# Side-chain changes in a helical minibinder against a DUF1643 protein

The starting design was a 69-residue minibinder with a short N-terminal loop and two helices. Its target was a DUF1643 domain-containing protein from Flavobacteriaceae.

Target sequence: MVHKHLPSIKVKAVFSECLQFRYCLTLTDLRKNSQRTVCVIMQNPSIADEQVADKSVQFLEKLIFYKNLAEFKQVGRILIVNQFARIQTRDFKGRSADIGKDNHAYLKNAICSSDIVLIAWGKRNPFPERQEVILNLLRHVGEKVILSTKKHPSRGSYTDFIKPMLI

Starting binder sequence: NERFILSAEQIRRIRRLRRQAAEQYPEQAKRMKNRRSKRAERKRIDRQLRVYLRYFEQLLRADRRSRRR

Computed backbone of the complex, before any changes:
Amino acid sequence: MVHKHLPSIKVKAVFSECLQFRYCLTLTDLRKNSQRTVCVIMQNPSIADEQVADKSVQFLEKLIFYKNLAEFKQVGRILIVNQFARIQTRDFKGRSADIGKDNHAYLKNAICSSDIVLIAWGKRNPFPERQEVILNLLRHVGEKVILSTKKHPSRGSYTDFIKPMLI
Amino acid sequence: NERFILSAEQIRRIRRLRRQAAEQYPEQAKRMKNRRSKRAERKRIDRQLRVYLRYFEQLLRADRRSRRR
Repeated sequence: MVHKHLPSIKVKAVFSECLQFRYCLTLTDLRKNSQRTVCVIMQNPSIADEQVADKSVQFLEKLIFYKNLAEFKQVGRILIVNQFARIQTRDFKGRSADIGKDNHAYLKNAICSSDIVLIAWGKRNPFPERQEVILNLLRHVGEKVILSTKKHPSRGSYTDFIKPMLI
Repeated sequence: NERFILSAEQIRRIRRLRRQAAEQYPEQAKRMKNRRSKRAERKRIDRQLRVYLRYFEQLLRADRRSRRR
């Protein structure tokens, strides 16, 4: 099934030269004058790029730009980054090689340039070492509003999906 | 350009999220028991909670200012 990016959303993607890794997906809501940015951190990228979305990316576009949730009211941009930059849709193992050599820099830059960080790697995410690396990065950067999703966006609903997260 | 008005539902959501953040503080304090720099960790968590509460208070204040106009 092919998911489309929602209307009025400008999309930019950063891939590795080999195209096996996606380091960042930027979604900008052109309808909004707002300058706030949400950094969303998921497990690893699937098929989304500048032309097509995937289920999780389209869900995030709806959740953050369209559902008028109070915590995102001033948000006009989403930066999607991941624990692992390896593009893979099924049976993801989370090996060290799947991280991507530039992924840490893109994580740090996205976190530093955002007002809100949304942890969205899923409740049953089996990568505690990657989780701790990213949480330590967040503790070091400081001064961000940190929220989490109750489930992975691919299995999300719009009611009571977001909760605060003190780390 | 954009008028900043919060619906009643959005105000209730902000209050719920603020309450949920504050409720996590006691649990985090327990986990700091075995840390080398216990004071530094508590200060960090306090700052994080303040950032969270300040963000939501700013939304409520923006709504009140818009309603006066």

The binder's N-terminal loop and the beginning of helix 1 lay against the target's N68–Q74 loop, and helix 1 continued past the target's P164 and L166. Helix 2 ran back from the target's C-terminal I167, across E143 and V145, to Q74.

All structures and binding effects described here were computed, and none was measured. Each design carried one change and was compared with the template, meaning the best design up to that point.

## Helix 1 and the contact face of helix 2

The first design, A22→E, altered a helix 1 alanine that made no persistent contact with the target. With this change, binding was predicted to be poorer. The glutamate did not engage the target either, and the binder's Q48 gained a hydrogen bond to the backbone of target M165. These contacts did not explain the decline.

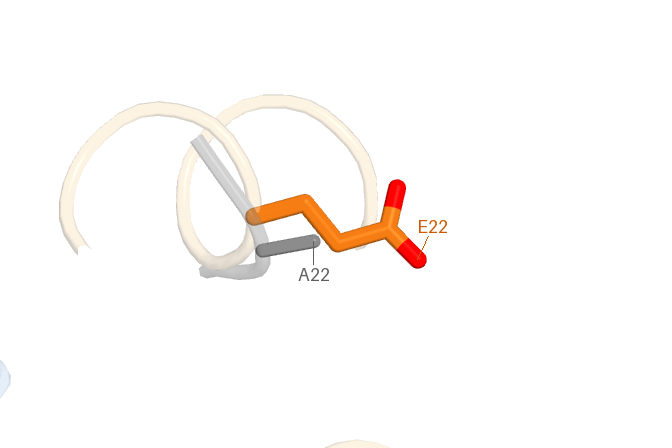
The A22→E change, with the old side chain in gray and the new one in orange; target residues, blue in these close-ups, are too distant to be drawn here. Dashes in these pictures mark polar contacts in a single prediction; the text counts only contacts that most of the models share.

F56→T replaced a helix 2 phenylalanine that rested against the target's E71. The mutant was expected to bind less avidly than the template. Threonine had no lasting hold on the target, and the binder's R13 also stopped leaning on E71, although its I45 now met target L166. The short side chain probably could not cover E71 as the ring had.

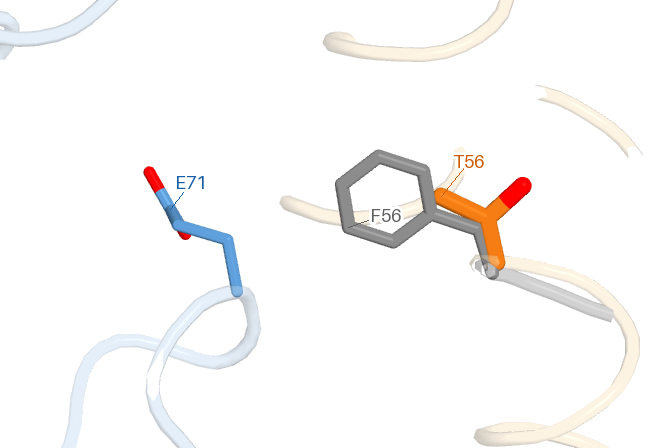
The F56→T change, shown with target E71.

V51→H changed a helix 2 valine whose only target partner was E143. Here the prediction was that binding improved. Histidine lay against E143, K144 and V145, while the binder's Q24 gained contact with target P164 and its Q48 bonded to the M165 backbone. A flat, polar ring plausibly suited this partly charged patch and covered more of it than valine could. This design became the template.

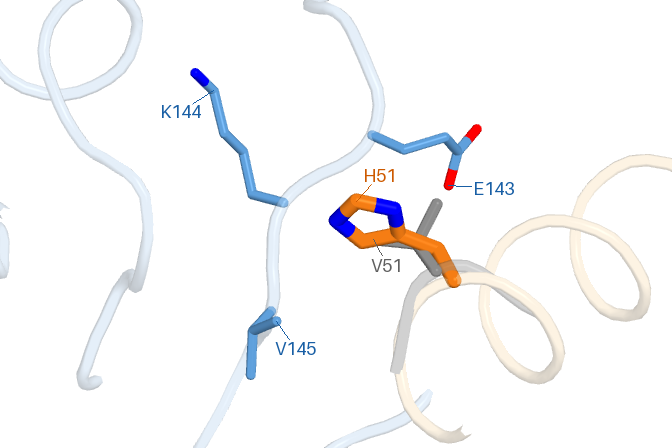
The V51→H change, shown with target E143, K144 and V145.

## Around the target's P164 and Q74

A21→S added a hydroxyl to a helix 1 alanine that sat against the target's P164. It was rated a probably worse binder than the template. Serine kept the proline contact, but its surroundings shifted. The binder's Y52 left target L147 and formed hydrogen bonds to the backbone of I146 and M165, while Q48 lost its own M165 bond and Q24 its close fit against P164. A methyl group may simply have been the better neighbor for a nonpolar proline ring.

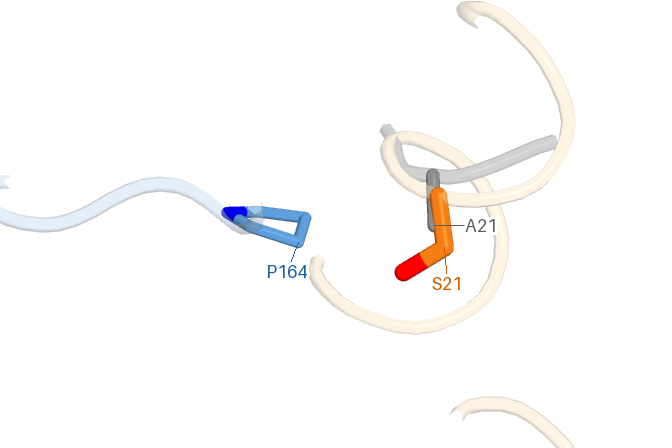
The A21→S change, shown with target P164.

L59→S altered the helix 2 leucine that lay on the target's Q74. For this variant, predicted affinity declined sharply. Serine no longer reached Q74 and only grazed target R36, and the binder's Q24 again eased away from P164. Leucine's nonpolar bulk had probably helped seat this end of the helix.

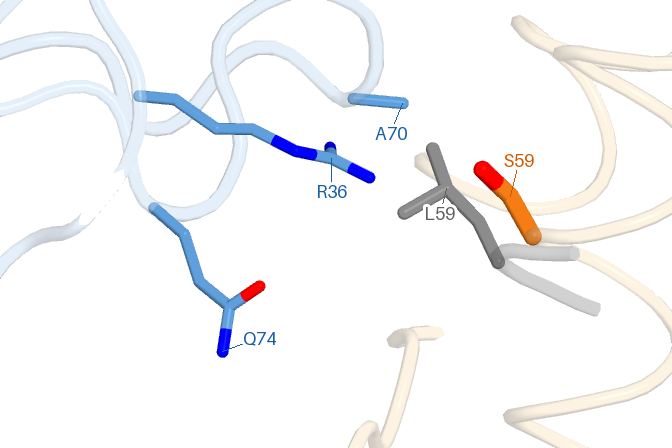
The L59→S change, shown with target R36, A70 and Q74.

Q24→F replaced a helix 1 glutamine that touched the target's P164 and L166 and hydrogen-bonded to the backbone of both. Versus the template, the variant was predicted to be a much weaker binder. Phenylalanine still touched both residues but could form neither bond. The binder's Q28 also lost its bond to the L166 backbone, and A21 and R13 lost contact with target P164 and L69, respectively. Despite its nonpolar side chains, this stretch of the target apparently needed a partner for its exposed backbone.

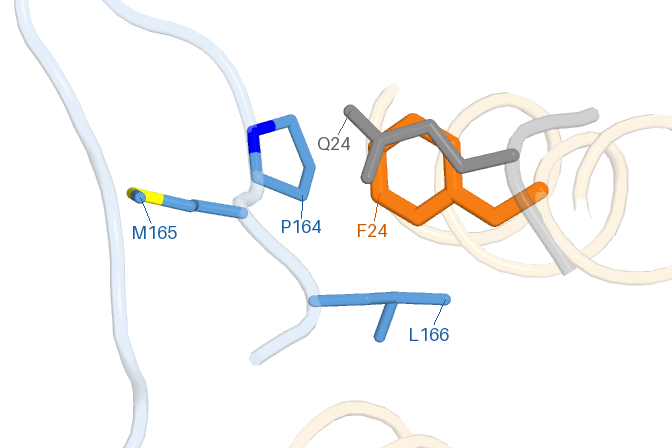
The Q24→F change, shown with target P164, M165 and L166.

## The target's strands and neighboring loops

Y55→V changed a helix 2 tyrosine that lay across the target's R36, I116 and V145 and hydrogen-bonded to the E71 backbone. With valine there, modelled binding was poorer. Of those contacts only V145 remained, and the binder's Y52, Q48 and Q24 rearranged as they had with A21→S. Tyrosine had probably served two purposes, covering strand residues with its ring and reaching the loop with its hydroxyl.

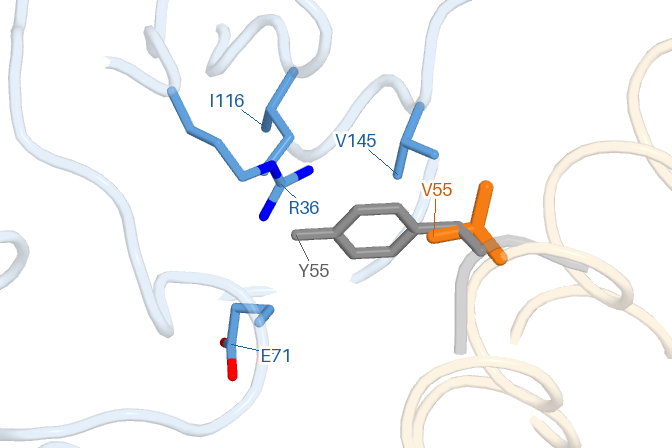
The Y55→V change, shown with target R36, E71, I116 and V145.

Q10→A shortened a helix 1 glutamine that bonded to the backbone of target N68 and rested on A70. This mutant was expected to bind far less avidly than the template. Alanine merely brushed A70 and could not make the bond. The binder's Y55 lost its bond to E71 in the same loop, and Q24 loosened from target P164. The glutamine seemed to help position the binder along the loop, beyond supplying its own contacts.

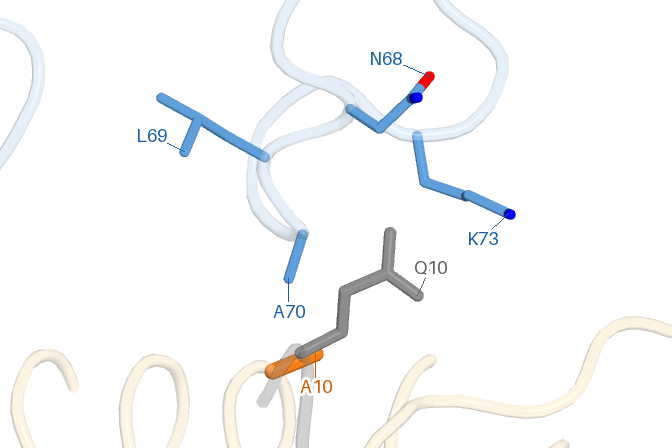
The Q10→A change, shown with target N68, L69, A70 and K73.

H51→D replaced the binder histidine that spanned the target's E143, K144 and V145. The computed consequence was that binding worsened greatly. Aspartate made only glancing contact with E143 and V145, and the binder's Q24 drew back from P164. Like the original valine, it was probably too short to cover the patch, and it also put a negative charge near E143.

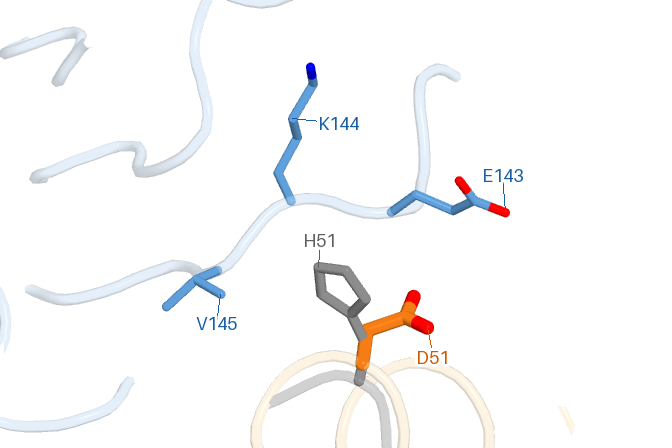
The H51→D change, shown with target E143, K144 and V145.

R44→M altered a helix 2 arginine that bonded to the backbone of target I167 and lay against R139, bringing like charges together. The predictions marked it as a much worse binder. Methionine kept the R139 contact without the repulsion, but lost the I167 bond. The binder's Q48 moved from L166 to I167 and gave up its M165 bond, and Q24 lost its fit against P164. Holding the target's chain end was probably worth more than relieving the charge.

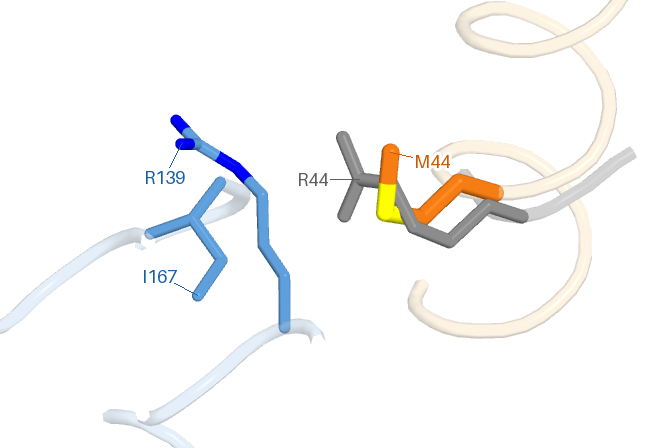
The R44→M change, shown with target R139 and I167.

F56→Y added a hydroxyl to the binder ring lying against the target's E71. For this variant, modelled affinity fell steeply. The new tyrosine kept that contact, reached target V145 and hydrogen-bonded to the E71 backbone, but the binder's Y55 lost its bond to the same backbone. The two tyrosines may have competed for one partner. Together with F56→T, this suggested that the position suited a ring without a polar tip.

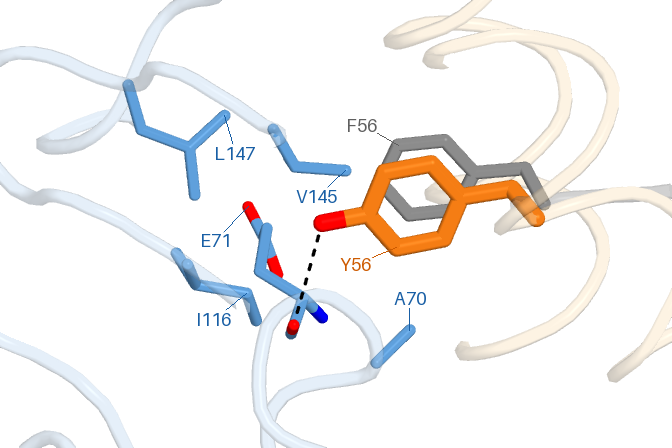
The F56→Y change, shown with target A70, E71, I116, V145 and L147.

## Helix 1 beside the target's C-terminal stretch

Q20→R changed a helix 1 glutamine that leaned on the target's P164. Against the template, this was predicted to be the weaker binder by a wide margin. Arginine retained the proline contact and formed a salt bridge with target D160, but also came close to target K150. Repulsion from that lysine, or the added bulk, may have outweighed the bridge.

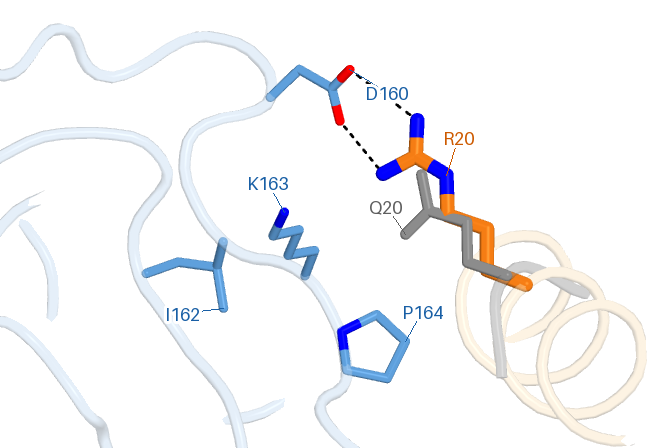
The Q20→R change, shown with target D160, I162, K163 and P164.

Q20→W put a large ring in place of the same glutamine beside target P164. With this change, binding was predicted to be poorer. Tryptophan touched both P164 and L166, and the binder's R13, L17 and Q48 made new contacts with target I162, P164 and I167, respectively. However, R13 left target L69, A21 left P164, and Q24 lost its bond to the P164 backbone. The ring seemed to gain surface at its neighbors' expense, and neither larger residue matched glutamine here.

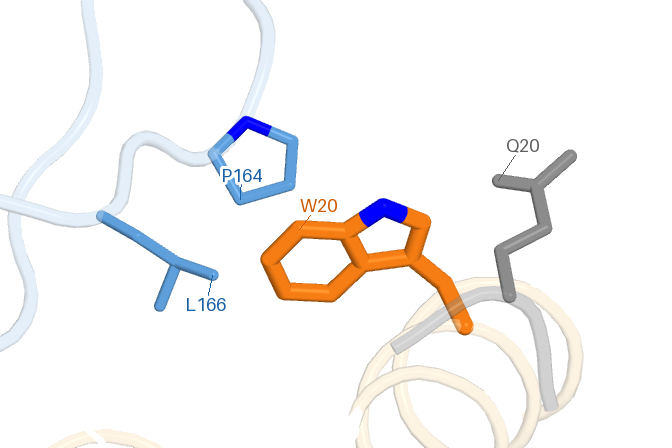
The Q20→W change, with the old binder laid onto the new pose, shown with target P164 and L166.

## Along helix 2 and back to helix 1

L59→Q exchanged the binder leucine on target Q74 for a longer, polar residue. The mutant was expected to bind less avidly than the template. Glutamine lost Q74 and only skimmed the target's R36, A70 and K73. The predicted loss was smaller than with serine, consistent with size helping somewhat while a nonpolar side chain fitted best.

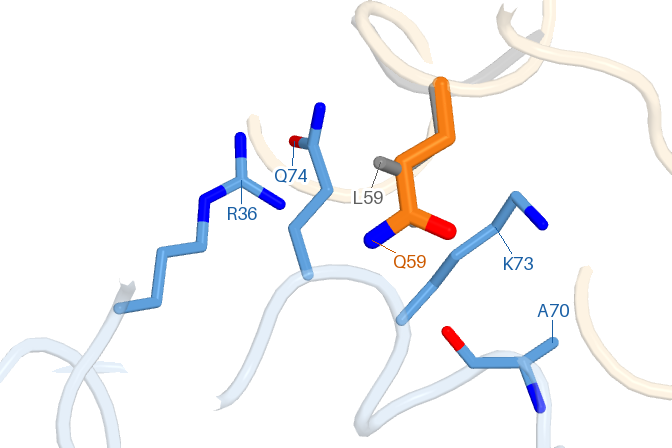
The L59→Q change, shown with target R36, A70, K73 and Q74.

Q48→L replaced a helix 2 glutamine that touched the target's L166 and hydrogen-bonded to the backbone of M165 and I167. In the model, binding worsened substantially. Leucine kept only the L166 contact. The binder's Y52 swung from L147 toward I146 and M165, while F56 lost target E71 and Q24 loosened from P164. As with Q24→F, nonpolar contact apparently could not replace an amide bonded to the target's backbone.

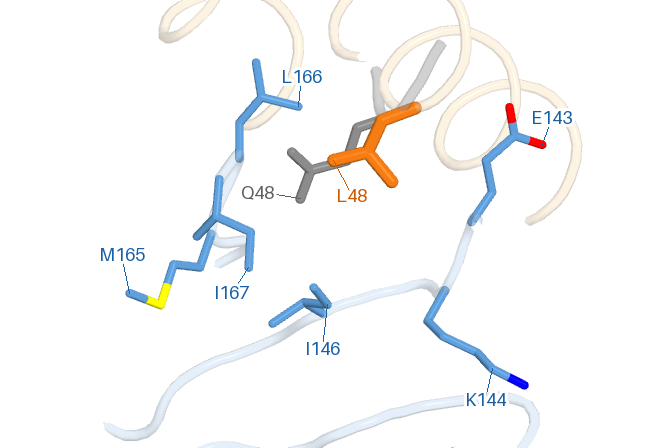
The Q48→L change, shown with target E143, K144, I146, M165, L166 and I167.

A29→V enlarged a helix 1 alanine that had no regular contact with the target. It was rated a probably better binder than the template. Valine also stayed clear of the target, so the contacts did not account for the gain, though an effect on the binder's own fold was possible. The change was carried forward.

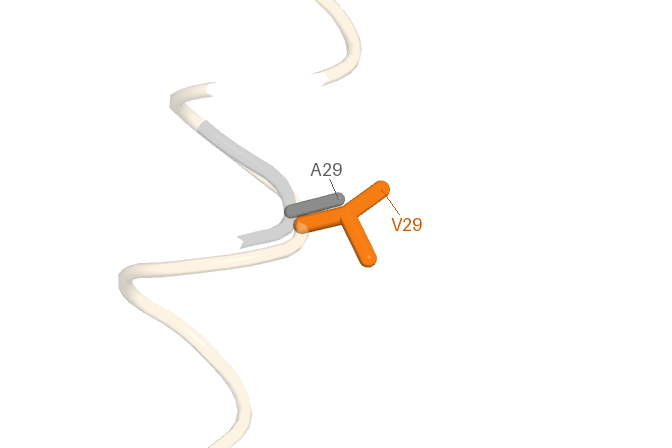
The A29→V change, with no target residue near enough to be drawn.

## What the target asked of a binder

The best design overall was V51→H + A29→V. It was predicted to bind far better than the starting design, and its interface was modelled with confidence.

Final binder sequence: NERFILSAEQIRRIRRLRRQAAEQYPEQVKRMKNRRSKRAERKRIDRQLRHYLRYFEQLLRADRRSRRR

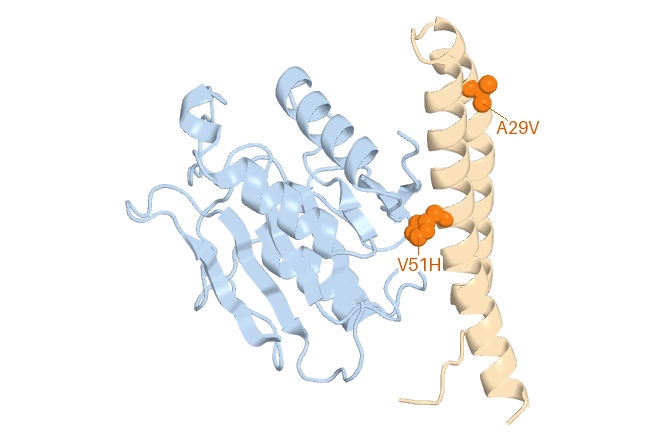
The whole final complex, with the target in pale blue, the binder in pale orange and the side chains that differ from the start as orange spheres.

The predictions favored polar side chains able to bond to the target's exposed backbone: the binder's Q10 at N68, and its Q24, Q48 and R44 along P164–I167. On helix 2, they favored histidine at 51 over the target's E143–V145, tyrosine at 55 bridging the strands and E71, phenylalanine at 56 against E71, and leucine at 59 on Q74. Beside target P164, alanine at 21 and glutamine at 20 fared best among the residues tried. Away from the interface, valine was preferred to alanine at 29 and alanine to glutamate at 22, for reasons the contacts left open.

The predictions disfavored trading backbone hydrogen bonds for nonpolar contact, shrinking the helix 2 side chains at 55, 56 and 59, and placing an acid at 51. They also weighed against a hydroxyl at 21 or 56, a polar residue at 59 and a bulkier one at 20. A new salt bridge or hydrogen bond was not favored when it came with a nearby like charge or at the cost of a neighbor's bond.